A minibinder against a Lentilactobacillus kisonensis glycosyltransferase 2-like protein

The starting design was an 82-residue minibinder that laid its first strand alongside a strand of the target, a glycosyltransferase 2-like domain-containing protein from Lentilactobacillus kisonensis. Every structure and every effect on binding described here came from a predictive model, and none was measured.

Target sequence: MQILAQFPISAYTDRKQVEAFTMTNSPLVTISIPAYNLGTYLQKTLQSIFEQTYQNFEIILVDDASTDSTAGTIREAAQKDDRIRAHYYEKHEGVSKARNFAIDNAKGDIIVFVTAMICWLRITLK

Starting binder sequence: QEDSKVDAGVLFRKKGKYRIILYFSQPVSKEEAKELAKEFLKSFKPFKKANYTIDVKPVDDSNAPPDFKGKYRAVITLKDLQ

Modelled complex:
């Protein structure tokens, strides 16, 4: 029995900290997901993101030259939802480079970044 | 997870100022959390000559899922970057 690691991430934000970093009550959140050979984890992670009550987000998915079905899953997801922005490396570059790419290309002032093994995410803004 | 023990984070940015909150899935010590935050900053592209602070705080259990075992979060504030 394999137990999937769930790393629930609450983007718990003190409202005064949000106001110091943004001028809006509903800021755009960029969710950074570096992906390398995720098998079925990616679908679960995406499902948890879309099931959240906070919906003003974009997702930057970087395929780090996966050799399994991961890149196909990314292509399918990006075709179904315009909030998903996909990027594909030609060779394996590592999670730090994929994360920095997402930070450089994020449109949001709040960026949530996760490792490839996260299959559960919660964003809470007050 | 091979590249980092940081499982997730939230980054806030505005006008070259950054605040980063790092979460650790394993129940690392307060000192371990501080060292892991320093290692994360080495790979973080905007971290060039920036003044920063690292404050290690308990995780707020009210926002954690039932099986989350991390005890600490690292709050990193980077001052104005050039």

Binder residues D7, G9, L11 and R13 formed backbone hydrogen bonds with target T115, F113, I111 and D109, respectively. Side chains alternate between the faces of a strand. On one face, binder A8, V10 and F12 met a largely nonpolar surface that included target V114, V112, I110 and F21. On the other, binder L11 and R13 covered target I111, while binder F40, S43, F44 and K45 lay against the target helix bearing R99, N100 and I103.

The first variant, carrying the binder mutations D3F and R13F, gave a large predicted loss. The arginine had donated hydrogen bonds to the backbone of target I103, A106 and G108, which a phenylalanine side chain cannot do. Binder F3 found target M117, but the pose shifted. The missing bonds were a plausible cause, though neither mutation was tested alone.

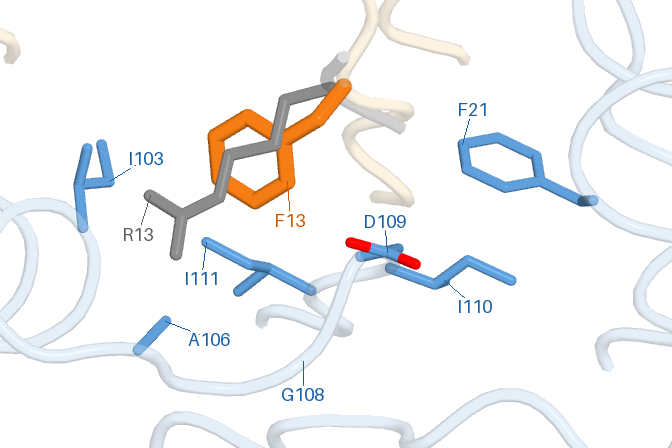
R13F near target I103, A106, G108 and D109, with the old side chain in gray, the new one in orange and target residues in blue. Throughout, dashed lines are the polar contacts of just the one model drawn; the discussion ignores those that don't recur across predictions.

F12Y with Y18H scored far below the starting design. The new tyrosine kept the contacts with target F21 and I110 and added the target's own Y12, while binder position 18 lost its faint contact with target F21. The binder shifted, and its A8 and V10 left target V114 and V112. The added hydroxyl may have fitted poorly in this nonpolar site.

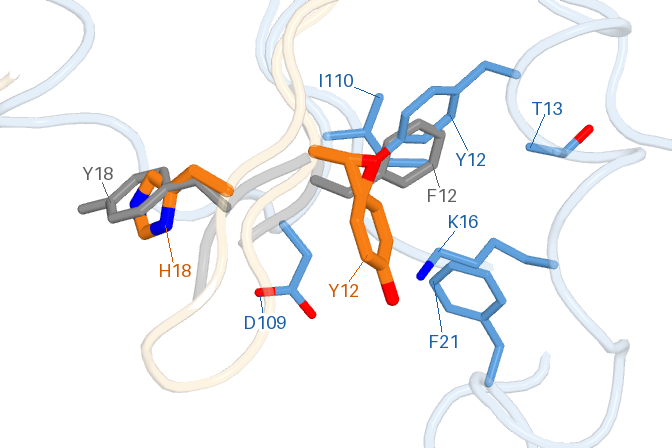
F12Y and Y18H, with target Y12, F21 and I110.

Together, D7M, R13D and F44Y were predicted to impair binding severely. The original residues had bonded to target T115, bonded to the target loop around G108 and rested against target I103, respectively. The model could not place the variant reliably, so its contacts were unknown. Repulsion between the new aspartate and target D109 was one possible contributor.

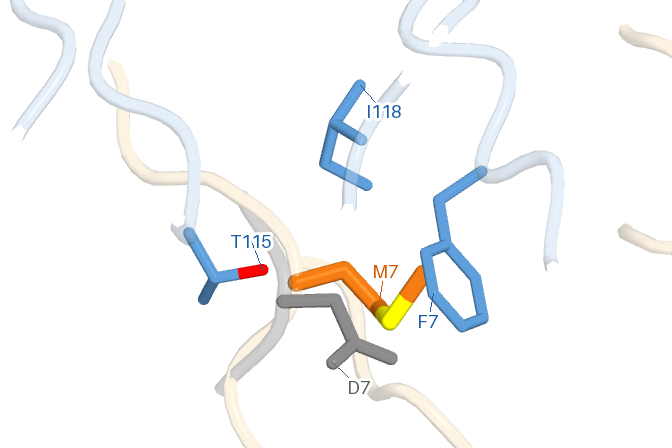
D7M laid onto the earlier design's pose, near target F7, T115 and I118.

A variant with E2L, F12H and K14V was much less likely to bind, by the model. Binder E2 had no lasting contact, but binder F12 and K14 had both leaned on target F21. No dependable pose emerged. Histidine, being smaller and more polar than phenylalanine, may have covered target F21 and I110 less well.

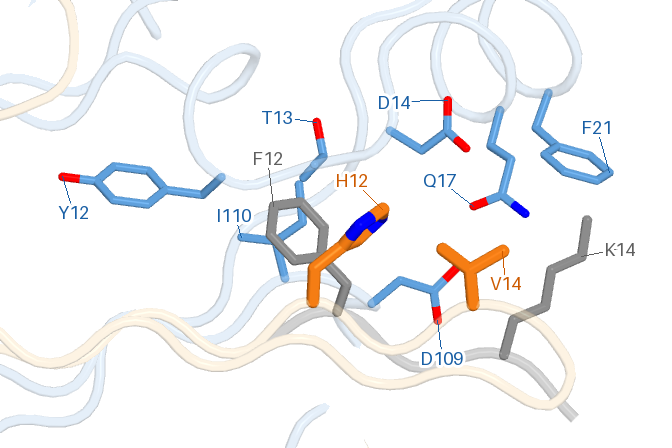
F12H and K14V beside target Q17, F21 and I110.

F12N, S25L and P65M brought a large predicted loss and left the binder's placement uncertain. Asparagine removed the ring that had met target F21 and I110, and methionine replaced a rigid proline that had sat against target P8 and W120. Either could have mattered, whereas binder S25 had made no steady contact.

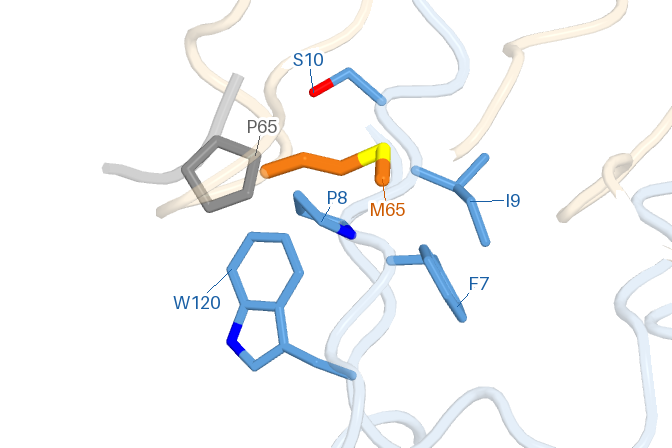
P65M superimposed on the earlier design's pose, with target P8 and W120.

The pair D3V and R13M fell far below the starting design in score. No trustworthy complex was available to inspect. Binder D3 had not engaged the target, so suspicion fell on position 13, where methionine retained much of arginine's length but none of its side-chain hydrogen bond donors.

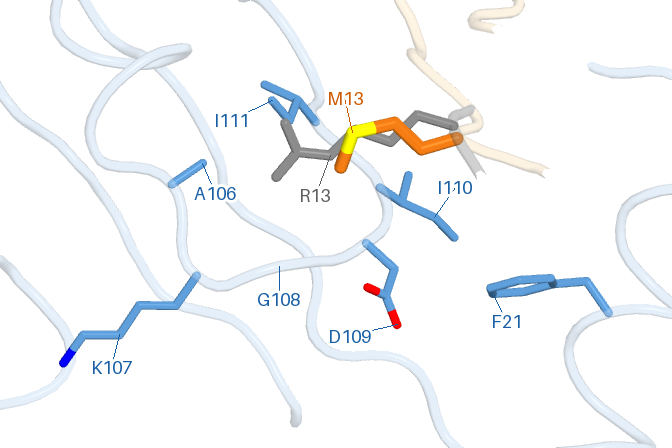
R13M beside target A106, G108, D109 and I111.

With I20R and L22I, predicted binding was greatly impaired, and the pose was unresolved. Both positions lay on the binder's second strand, where I20 had grazed target F113 and L22 had pressed against it. A charge in this nonpolar layer, or the altered branching of isoleucine, might have disturbed the interface or the binder's own fold.

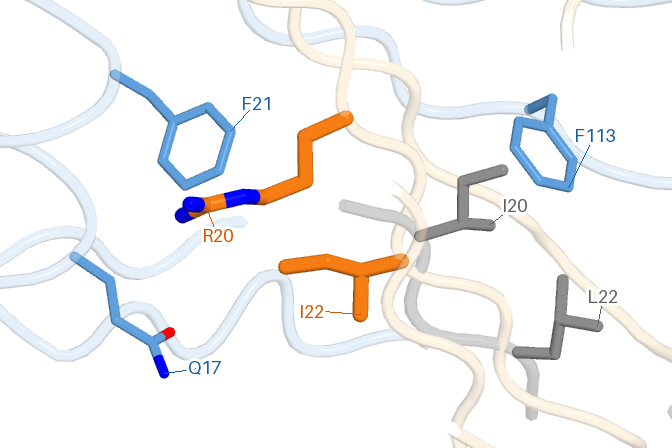
L22I and I20R laid onto the earlier design's pose, with target Q17, F21 and F113.

R13W with I21T made binding far less likely, by the model, which settled on no reliable arrangement. Binder I21 had lacked a regular target partner. At binder position 13, a bulky tryptophan probably could not reproduce the hydrogen bonds that the flexible arginine had offered to the backbone of target I103, A106 and G108.

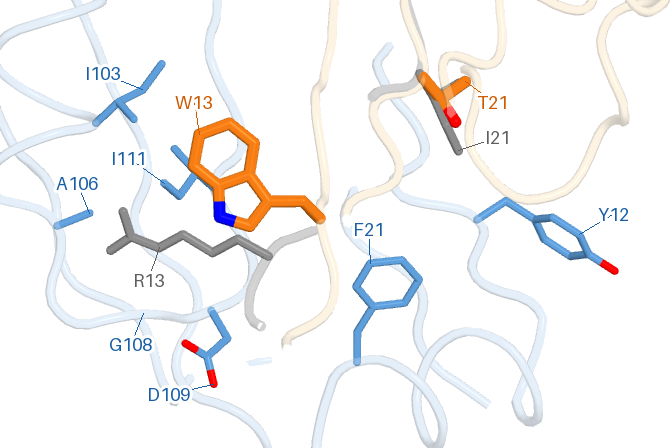
R13W and I21T overlaid on the earlier design's pose, with target Y12, F21, I103 and D109.

Combining G9S, K14W and N63Y produced a large predicted loss. Binder G9 had paired with the backbone of target F113, binder K14 had lain against target F21 and T22, and binder N63 had brushed target S10, R122 and T124. All three mutations added bulk, but without a credible pose the contacts could not explain the result.

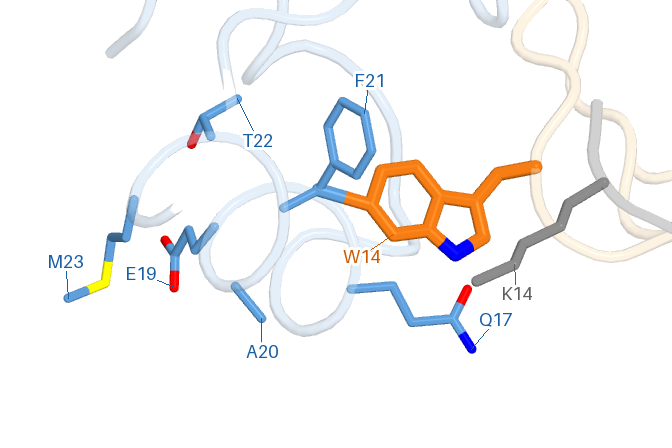
K14W near target A20, F21, T22 and M23.

The variant R13M, S25M and P65D scored far below the starting design. Binder M13 kept its backbone pairing with target D109 and its contact with target I111, but arginine's side-chain hydrogen bonds were gone. Binder D65 lost the proline's contacts with target P8 and W120, binder M25 found no partner, and the pose shifted. Strand pairing at position 13 apparently could not make up for these losses.

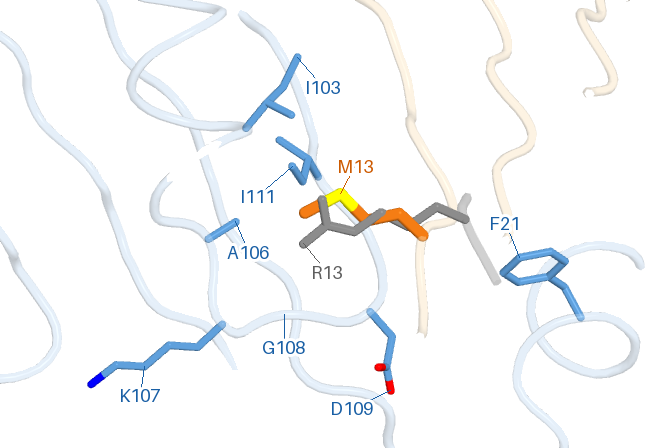
R13M among target I103, A106, G108, D109 and I111.

K14G with F44L gave a predicted gain, and both were carried forward in the best design so far. Binder F44 had rested on target I103, whereas L44 also reached target R99 and F113, suggesting that leucine fitted better between the target's helix and strand. Binder G14 only skimmed target F21, but nearby binder K15 and K17 gained hydrogen bonds to the backbone of target E19 and A20. Glycine may have freed that loop to rearrange. Binder A8 and L22 lost some packing, and the two mutations' shares in the gain were not separated.

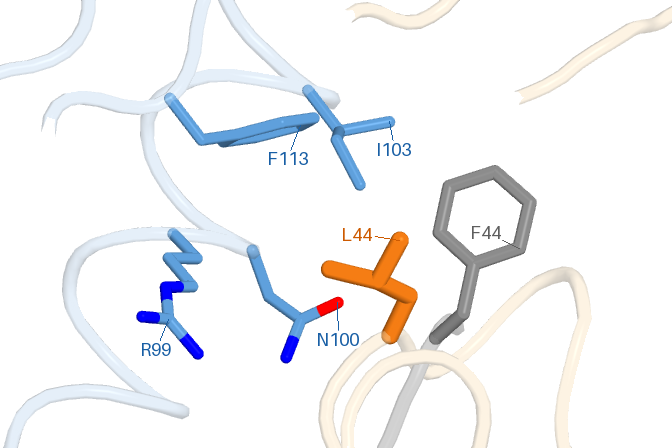
F44L with target R99, N100, I103 and F113.

Adding D7L, A8I and T77N was predicted to improve binding, and this variant became the best design so far. Binder position 7 exchanged a backbone hydrogen bond to target T115 for nonpolar contact with target I118. The small binder A8 had scarcely reached the target, whereas I8 settled against the rings of target F7 and Y12. Binder position 77 stayed out of contact. Fuller hydrophobic coverage was a likely explanation, though no single mutation could be credited.

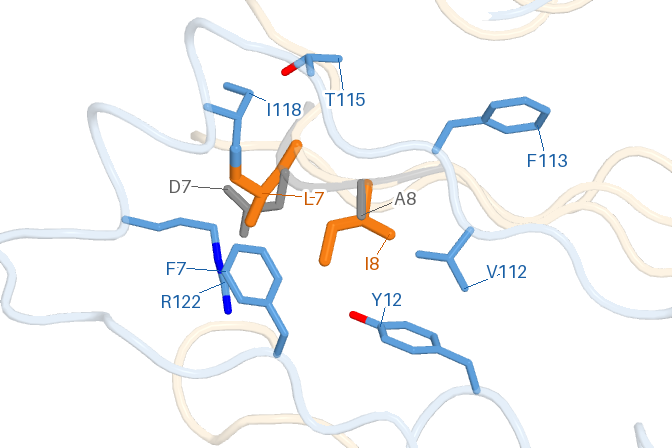
D7L and A8I near target F7, Y12, T115 and I118.

V6I, V10I and K57E left predicted binding about unchanged and were not kept. Binder position 6 lost its backbone hydrogen bond to target T115, and binder I10 held on to target V112 but not target Y12. Binder I21 gained contact with target Q17, perhaps compensating, while binder position 57 remained outside the interface.

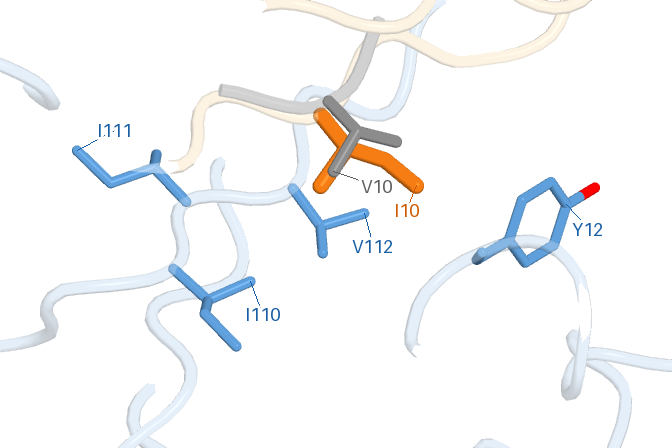
V10I beside target Y12, I110, I111 and V112.

G9A with K57E scored about level with the best design so far, which was retained. Binder A9 preserved the backbone pairing with target F113 and added packing against it, and binder E57 had no partner. There seemed to be room for a methyl group here, with no evident benefit.

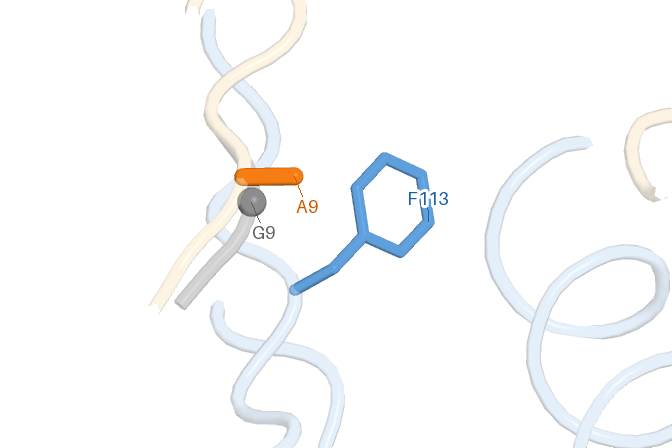
G9A next to target F113.

A variant with V6I, Q26E and K57E was about as likely to bind as the best design so far, by the model, and was set aside. Binder I6 kept the backbone hydrogen bond to target T115 and also leaned on it, binder I8 gained target V112 and V114, and neither glutamate engaged the target. The extra contacts brought no clear advantage.

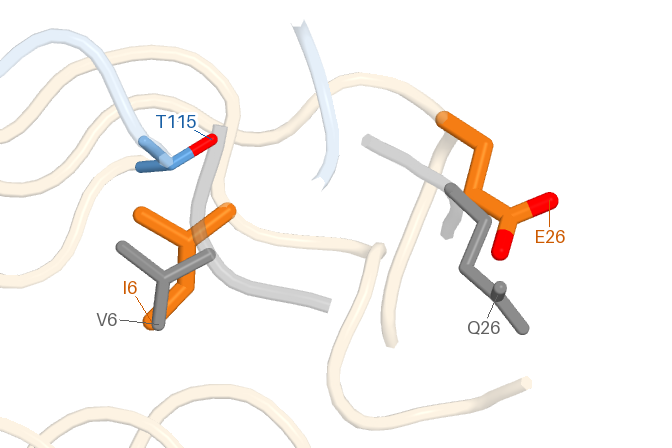
V6I and Q26E, with target T115.

I8F and S43G made little difference to the prediction and were not carried forward. Binder F8 met target F7 and Y12 as isoleucine had, and binder G43 kept the hydrogen bond to target N100, which needed only the binder's backbone. Packing elsewhere was both gained and lost. Both positions appeared to tolerate a replacement that preserved their main interaction.

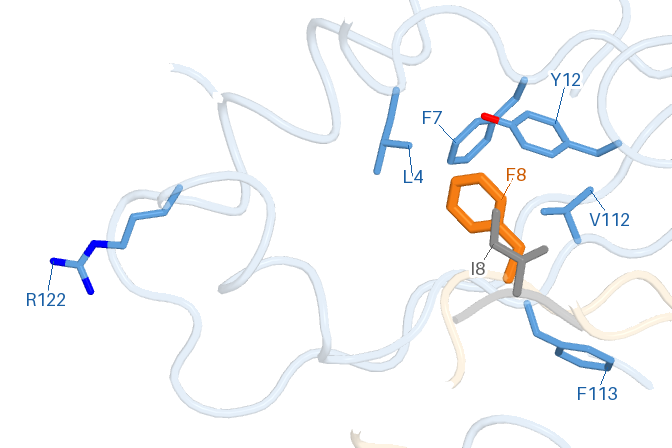
I8F near target F7, Y12 and V112.

V10I with G14P resulted in a predicted loss. Binder P14 lay against target F21 and D109, but binder I10 made only glancing contacts where valine had fitted against target Y12 and V112. Binder I8 also lost target Y12, although binder R19 gained a salt bridge with target D14. Since V10I had appeared in a neutral variant, the rigid proline, alone or with the isoleucine, was the likelier cause.

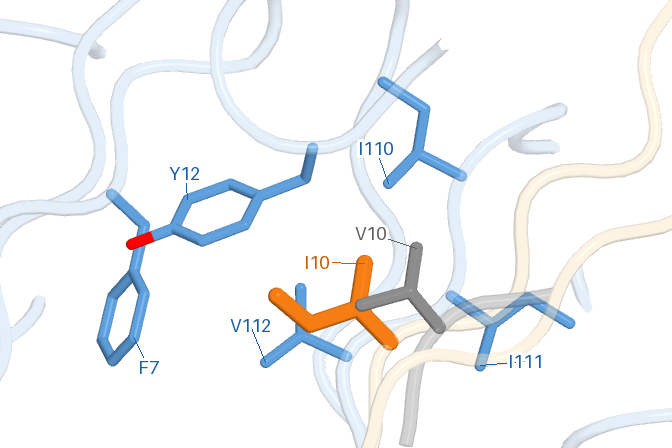
V10I with target F7, Y12, I110 and V112.

L11G and D61S were predicted to impair binding sharply. Binder G11 still paired with the backbone of target I111 but had no side chain to cover target I111 and F113. The pose shifted, and binder F12 parted from target Q17 and F21. Binder position 61 had no steady contact in either form, so removing the leucine probably did the damage.

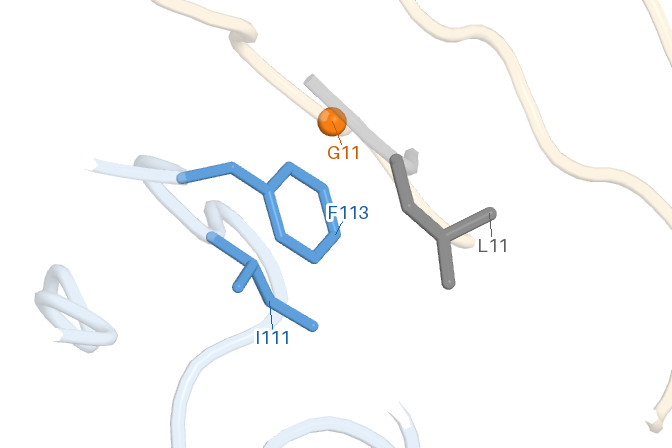
L11G beside target I111 and F113.

The best design overall carried D7L, A8I, K14G, F44L and T77N. It scored far above the starting design, and its interface was predicted with confidence.

Final binder sequence: QEDSKVLIGVLFRGKGKYRIILYFSQPVSKEEAKELAKEFLKSLKPFKKANYTIDVKPVDDSNAPPDFKGKYRAVINLKDLQ

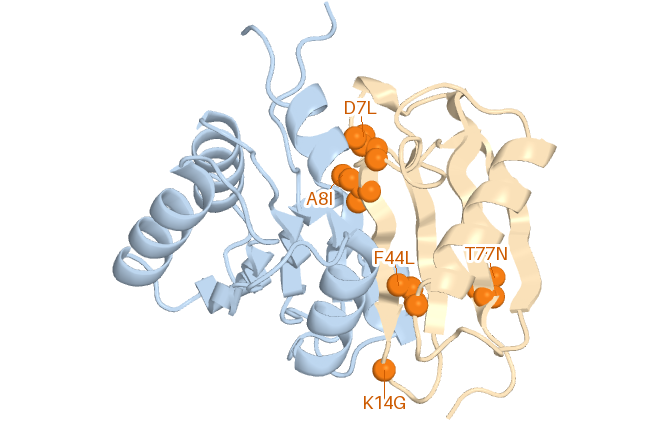
The whole final complex, with the target in pale blue, the binder in pale orange and side chains that differ from the start as orange spheres.

The predictions favored a binder strand paired with the target's from D109 to F113 and supported by side chains on both faces. At its heart were binder L11, covering target I111 and F113, binder F12, against target F21 and I110, and binder R13, donating hydrogen bonds to the backbone of target A106 and G108. Every variant that replaced one of these suffered a large predicted loss, although each carried other mutations too.

Around them, the model favored nonpolar side chains: leucine at binder position 7 for target I118, isoleucine or phenylalanine at 8 for target F7 and Y12, valine at 10 for target Y12 and V112, and leucine at 44 for target R99 and I103. Glycine or alanine suited binder position 9, and glycine at 14 went with a loop whose lysines could bond to the target backbone. With less certainty, the predictions argued against proline or bulky nonpolar residues at binder position 14, a charge at 20 and replacing the proline at 65. Above all, they argued against stripping the side chain from binder position 11, making position 12 more polar, or giving up the arginine at 13.